The starting design was a 116-residue nanobody (VHH) directed against a toxin from Sphingomonadales, and it could not be placed on that target with any confidence. All structures and effects described here were predicted, and none rests on a measurement.

The target, possibly a single domain of the toxin, had this sequence: MELLPGAIADLDSIYAYSVEQWGVEQAEVYLRALNARMQGLRRFPALGTAQDALHPGLRRIGEGSHSIYYLVRENTVLVVRVLHDRMDTKRARFTLQQPGLAYRAEI

The starting nanobody had this sequence: QLQLVESGGGLVQAGGSMRLSCAASGTIDSRYMGWHRQAPGKQRELVAKIKLRYASYDDSVKGRFTISRDNTKNTVYLQMNSLKVEDTAVYYCAAADLFTGEIEYWGQGTQVTVSS

Residues are numbered sequentially along each chain, without an antibody numbering scheme. Each round applied one or more mutations to the incumbent, the best design so far, and compared the variant with it.

## Round 1: F99T

When F99T was introduced, the prediction was looser binding. The mutation exchanged the aromatic ring of Phe99, in the binder's CDR3 loop, for a small, polar side chain. Neither design had a reliable pose, so no particular contact could account for the result, and the starting design remained the incumbent.

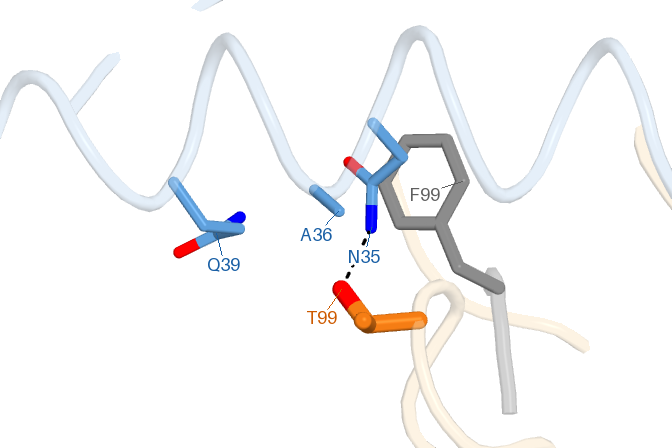
F99T beside target Asn35, Ala36 and Gln39, with the old binder laid onto the new pose, the old side chain in gray, the new one in orange and target residues in blue. Throughout, dashed lines are the polar contacts of just the one model drawn; some don't hold up in repeat predictions, and the text doesn't count them.

## Round 2: K51F

Once K51F was made, binding to the target was expected to be poorer. A flexible, positively charged lysine in the binder's CDR2 gave way to a rigid hydrophobic ring. The placement stayed uncertain, leaving the effects of charge and shape unresolved, and Lys51 was retained.

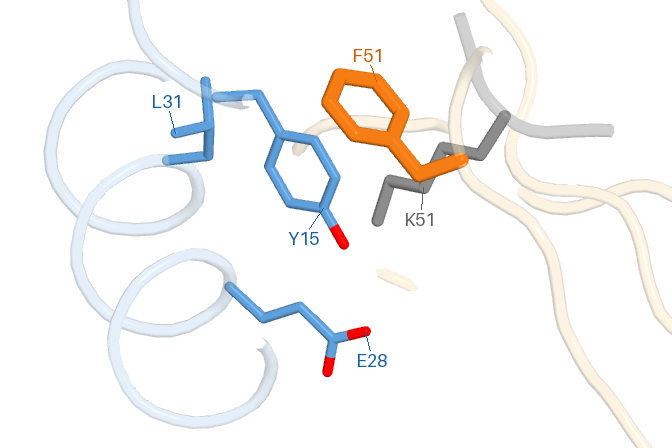
K51F with target Tyr15, Glu28 and Leu31.

## Round 3: K51Y

Evaluating K51Y suggested poorer predicted binding as well. Tyrosine offered a hydroxyl that phenylalanine lacked, yet this ring also ranked below lysine. There were again no dependable contacts to interpret, and the mutation was set aside.

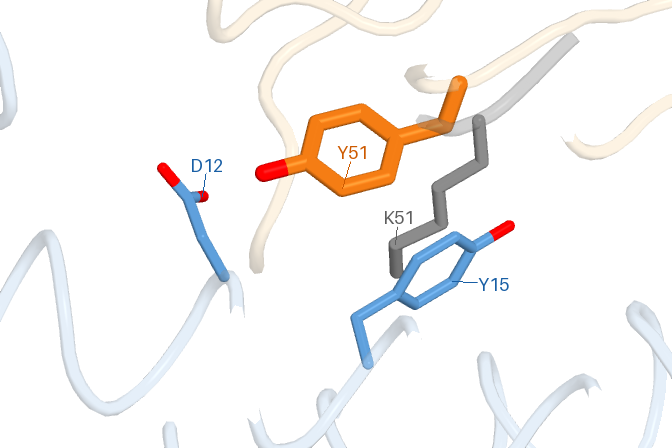
K51Y near target Asp12 and Tyr15, with the old binder laid onto the new pose.

## Round 4: L52W, R53K and Y54R

The next variant combined L52W, R53K and Y54R, and its computed affinity was lower than the incumbent's. These CDR2 mutations enlarged a hydrophobic side chain, swapped one basic residue for another and replaced a ring with a further positive charge. Their effects could not be separated, no convincing pose emerged, and none was kept.

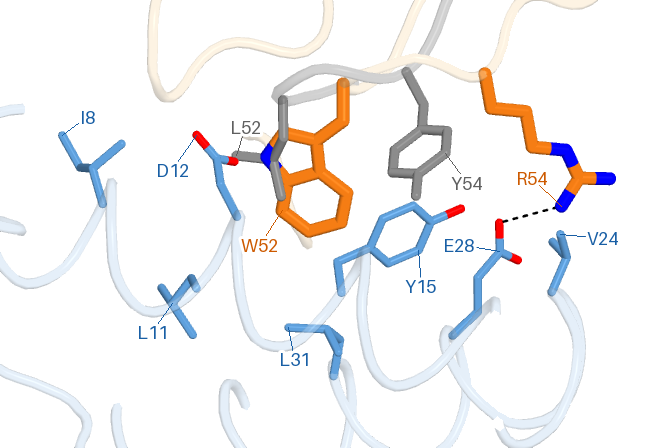
L52W and Y54R among target Ile8, Leu11, Asp12, Tyr15, Val24, Glu28 and Leu31.

## Round 5: F99N

With F99N applied, predicted binding was reduced, and Phe99 stayed. Asparagine, like threonine, put a smaller polar group at this CDR3 position. The two results together hinted at a preference for a large, mostly nonpolar side chain, although the poses were too uncertain to show why.

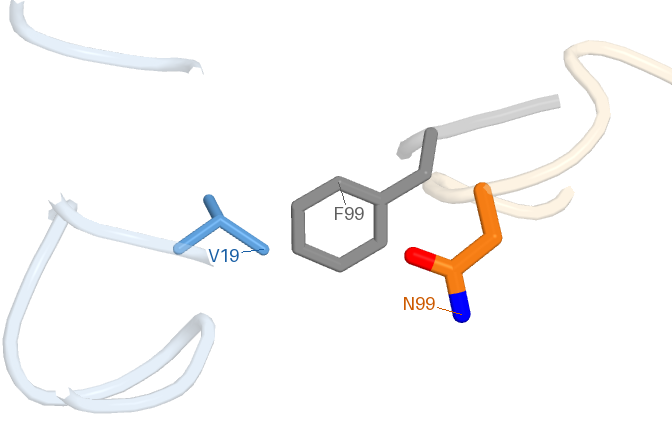
F99N near target Val19, with the old binder superimposed on the new pose.

## Round 6: L52A and R53Y

Carrying L52A and R53Y, the nanobody was predicted to be a weaker binder than the incumbent. Its CDR2 lost aliphatic bulk at one position and a positive charge at the next. Either loss might have mattered, but the unsettled binding mode offered no explanation, and both mutations were dropped.

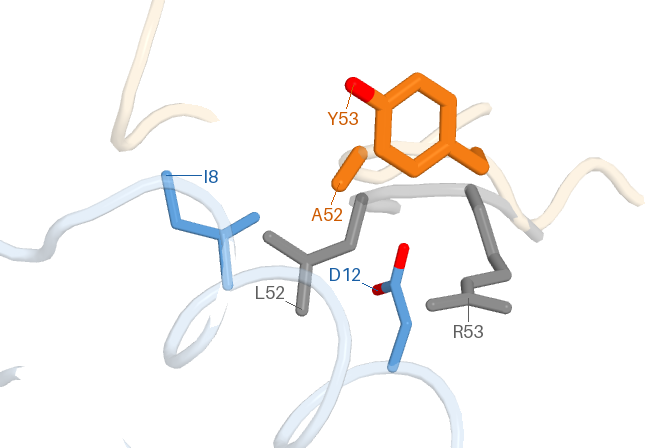
R53Y and L52A near target Ile8 and Asp12, with the old binder laid onto the new pose.

## Round 7: K51N, R53I and F99Y

Introducing K51N, R53I and F99Y led to looser modelled binding. The combination removed two positive charges from CDR2 and added a hydroxyl to the CDR3 ring. With three simultaneous changes and no trustworthy pose, the decline could not be assigned to any one of them. The incumbent was unchanged.

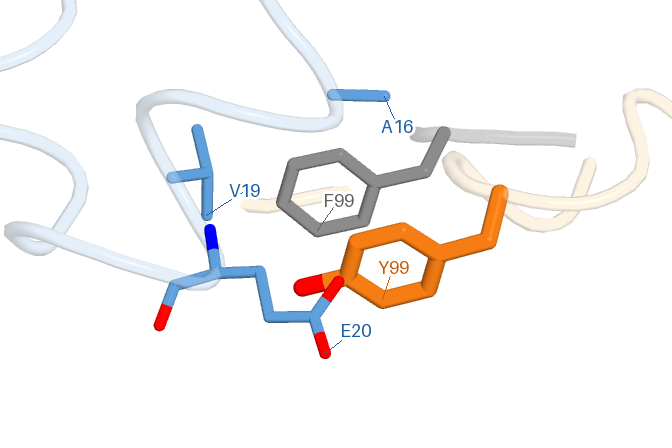
F99Y near target Ala16, Val19 and Glu20, with the old binder superimposed on the new pose.

## Round 8: Y54R

When Y54R was made alone, binding was expected to be poorer. This isolated one mutation from round 4 and showed that arginine ranked below the binder's Tyr54 even with its neighbours intact. The structural cause remained unclear, since neither design docked convincingly, and the tyrosine was kept.

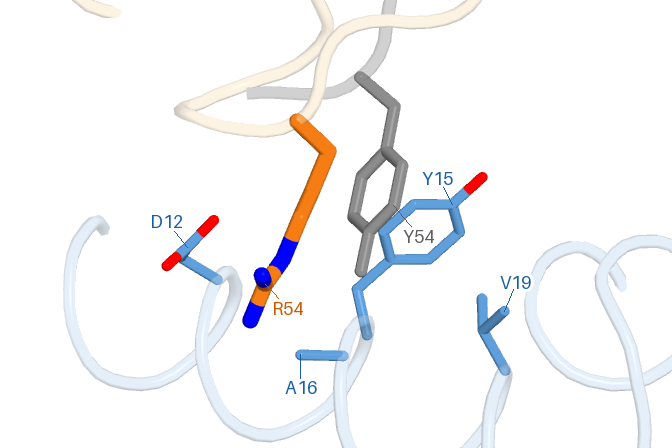
Y54R with target Asp12, Tyr15, Ala16 and Val19.

## Round 9: S30G

Evaluating S30G suggested better predicted binding, and the variant became the incumbent. For the first time the nanobody took up a well-defined pose, in which Gly30 of CDR1 only grazed target Ile8, Ala102 and Tyr103.

Such marginal contacts hardly explained the gain. Glycine has no side chain and tolerates backbone angles that other residues resist, so it may have relieved crowding or allowed the loop to settle against the target.

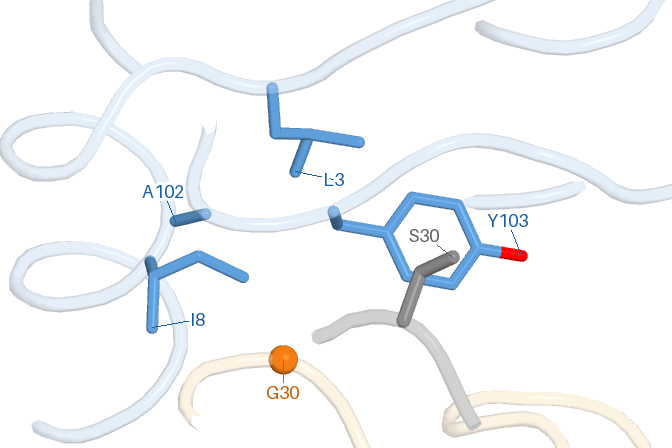
S30G with target Leu3, Ile8, Ala102 and Tyr103.

## Round 10: K51H and F99Y

K51H and F99Y were considered together, and they raised the computed affinity relative to the incumbent. The binder's Lys51 had rested against target Tyr15 and Glu28, forming a salt bridge with the latter, whereas His51 kept only the Tyr15 contact. The binder's Phe99 had lain against target Leu11, Leu31, Asn35, Met38 and Tyr103. Tyr99 occupied much the same patch, losing Met38 and reaching Leu3.

The pose also shifted. Binder Lys49 took over the salt bridge to target Glu28, binder Arg53 switched its salt bridge from target Asp12 to Glu20, and binder Tyr54 gained a hydrogen bond to that same glutamate. Packing was lost between binder Leu52 and target Tyr15, and between binder Arg53 and target Ala16. The benefit may have come from this rearranged polar network, but neither mutation could be credited alone. Both were carried forward.

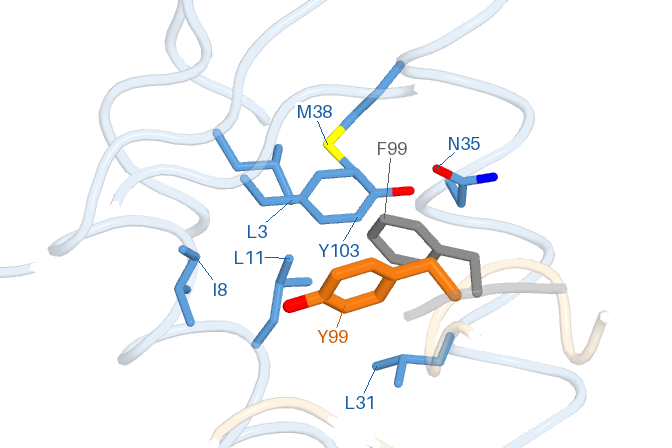
F99Y among target Leu3, Ile8, Leu11, Leu31, Asn35, Met38 and Tyr103.

## Round 11: H51I and Y99F

With H51I and Y99F applied, predicted binding was greatly reduced. In the incumbent, His51 had leaned on target Tyr15 and Tyr99 had covered the patch around target Leu11 and Leu31, but the variant could no longer be placed reliably. Phe99 had been compatible with a defined pose in round 9, which cast some suspicion on the branched, nonpolar isoleucine, although it was not tested alone. Neither mutation was kept.

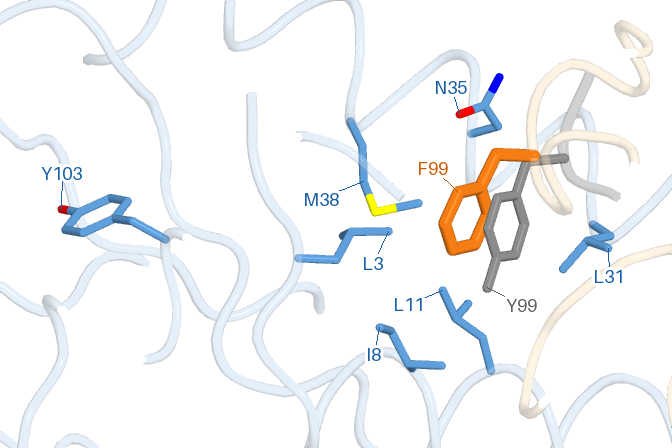
Y99F among target Leu3, Ile8, Leu11, Leu31, Asn35, Met38 and Tyr103.

## Round 12: H51Y, D97E and Y99F

Carrying H51Y, D97E and Y99F, the nanobody was modelled as a far weaker binder than the incumbent. Besides altering the same two positions as the previous round, this variant lengthened Asp97 of CDR3, which had lain against target Tyr103 and hydrogen-bonded to it. The defined pose was lost. Larger residues at binder positions 51 and 97 may have fitted poorly, but their contributions could not be disentangled, and the incumbent stood.

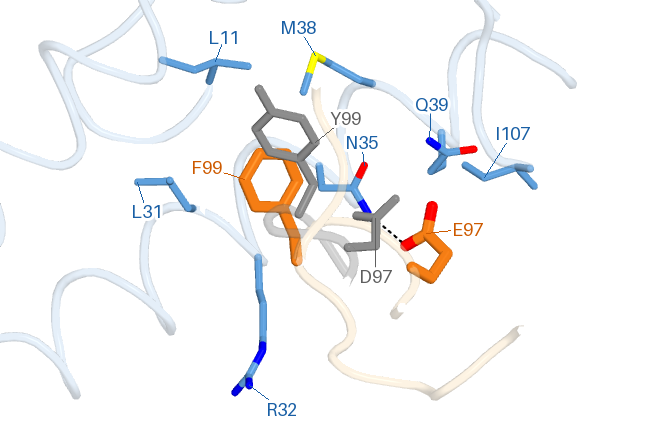
Y99F and D97E with target Leu11, Leu31, Arg32, Asn35, Met38, Gln39 and Ile107.

## Round 13: Y32K, K49F and S56L

When Y32K, K49F and S56L were introduced, the prediction was much looser binding. Previously, binder Tyr32 had brushed target Glu28, binder Lys49 had formed a salt bridge with it, and binder Ser56 had sat against target Val24. The variant had no dependable placement and was discarded. Phenylalanine cannot form an ion pair, so loss of the salt bridge was one plausible cause, and the new lysine at position 32 evidently did not rescue the combination.

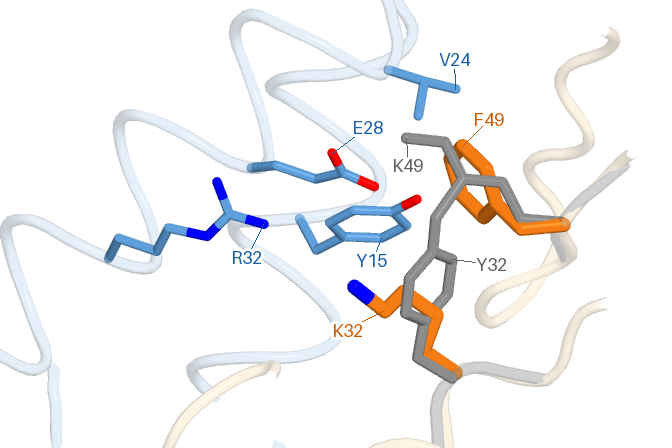
K49F and Y32K near target Tyr15, Val24, Glu28 and Arg32, with the variant laid onto the earlier design's pose.

## Round 14: L52M, L98R and T100G

Once L52M, L98R and T100G were made, binding was expected to be better, and all three entered the incumbent. In CDR2, Leu52 had contacted target Asp12, while the longer, more flexible Met52 reached target Tyr15 as well. In CDR3, Leu98 had rested on target Leu31, whereas Arg98 formed a salt bridge with target Asp12, the acid that binder Arg53 had left in round 10.

The binder's Thr100 had only skimmed target Arg32 and Asn35. Gly100 made a backbone hydrogen bond to Arg32, as did its neighbour Tyr99, perhaps because removing the side chain let the loop approach more closely. These gains apparently outweighed the loss of packing by binder Ser56 on target Val24 and by binder Tyr99 on target Leu3, and of the hydrogen bond between binder Asp97 and target Tyr103. The credit belonged to the set as a whole.

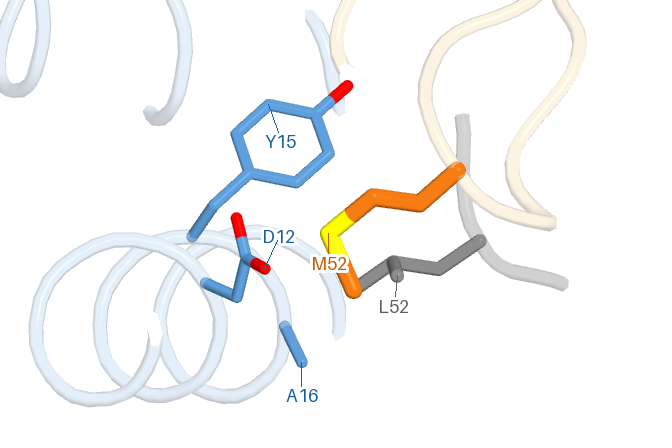
L52M with target Asp12, Tyr15 and Ala16.

## Round 15: Y32V

Evaluating Y32V suggested far poorer predicted binding. Tyr32 of CDR1 by now lay against target Glu28, and the shorter valine made no lasting contact with the target. The effects spread to the other loops: binder Tyr54 lost its hydrogen bond to target Glu20, and binder Tyr99 lost its backbone hydrogen bond to target Arg32, although it gained contact with Met38. The ring of Tyr32 therefore seemed to brace the wider interface, and it was retained.

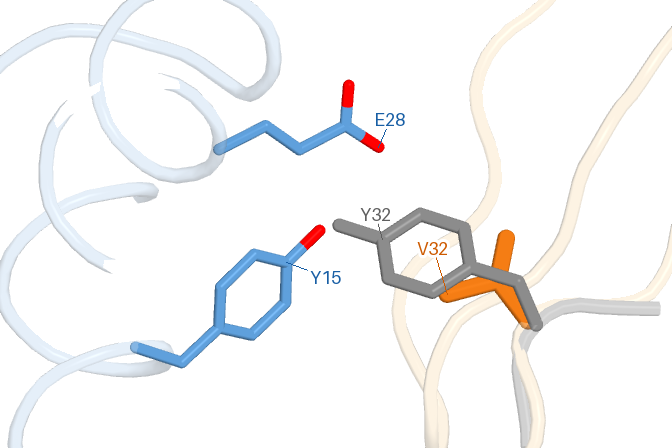
Y32V with target Tyr15 and Glu28.

## Round 16: Y99F

Y99F was then considered on its own, and it raised the computed affinity above the incumbent's. Binder Tyr99 had been packing against target Leu31 and Asn35. Phe99 preserved those contacts and the backbone hydrogen bond to target Arg32, while adding Leu3, Leu11 and Met38. Binder Arg98 also came to rest against target Ile8.

Burying a hydroxyl without a partner is costly, so removing it probably let the ring sit more fully in this largely hydrophobic patch. The mutation was kept. Its presence in the much poorer variants of rounds 11 and 12, on an earlier background, showed how little a combined result can say about one component.

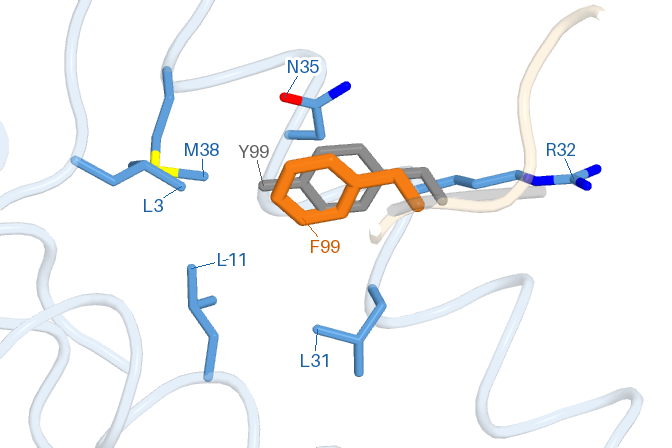
Y99F among target Leu3, Leu11, Leu31, Arg32, Asn35 and Met38.

## The final design and the target's preferences

The best design was that of round 16, which carried S30G, K51H, L52M, L98R and T100G, with position 99 restored to phenylalanine. It ranked far above the starting design, and its interface was predicted with confidence.

Its sequence was: QLQLVESGGGLVQAGGSMRLSCAASGTIDGRYMGWHRQAPGKQRELVAKIHMRYASYDDSVKGRFTISRDNTKNTVYLQMNSLKVEDTAVYYCAAADRFGGEIEYWGQGTQVTVSS

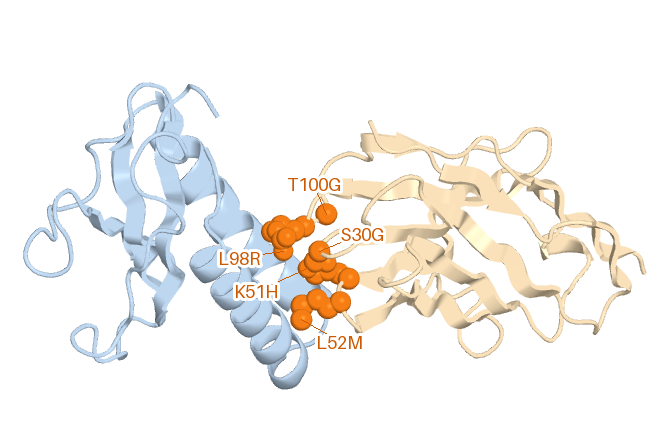
The whole final complex, with the target in pale blue, the binder in pale orange and the side chains that differ from the start as orange spheres.

On this mostly helical site, the predictions favored a hydrophobic anchor supported by complementary charges. The anchor was the binder's Phe99, set against target Leu3, Leu11, Leu31, Asn35 and Met38. The charges came from binder Lys49, Arg53 and Arg98, paired respectively with target Glu28, Glu20 and Asp12, although Lys49 also lay close to the like charge of target Arg32. Binder His51, Met52 and Tyr54 gathered around target Tyr15, with Tyr54 also covering Ala16 and Val19 and hydrogen-bonding to Glu20.

The favored binder also kept the ring of Tyr32 against target Glu28 and had glycine at positions 30 and 100, where room for the backbone seemed more useful than a side chain. Support for His51, Met52, Arg98 and Gly100 came only from combined mutations. The predictions argued against shrinking Tyr32 to valine, against a hydroxyl on the ring at position 99 in the final setting, and against the combinations that replaced Lys49 or His51. Less securely, given the uncertain early poses, they also disfavored small polar residues at binder position 99, phenylalanine or tyrosine at 51, and arginine at 54.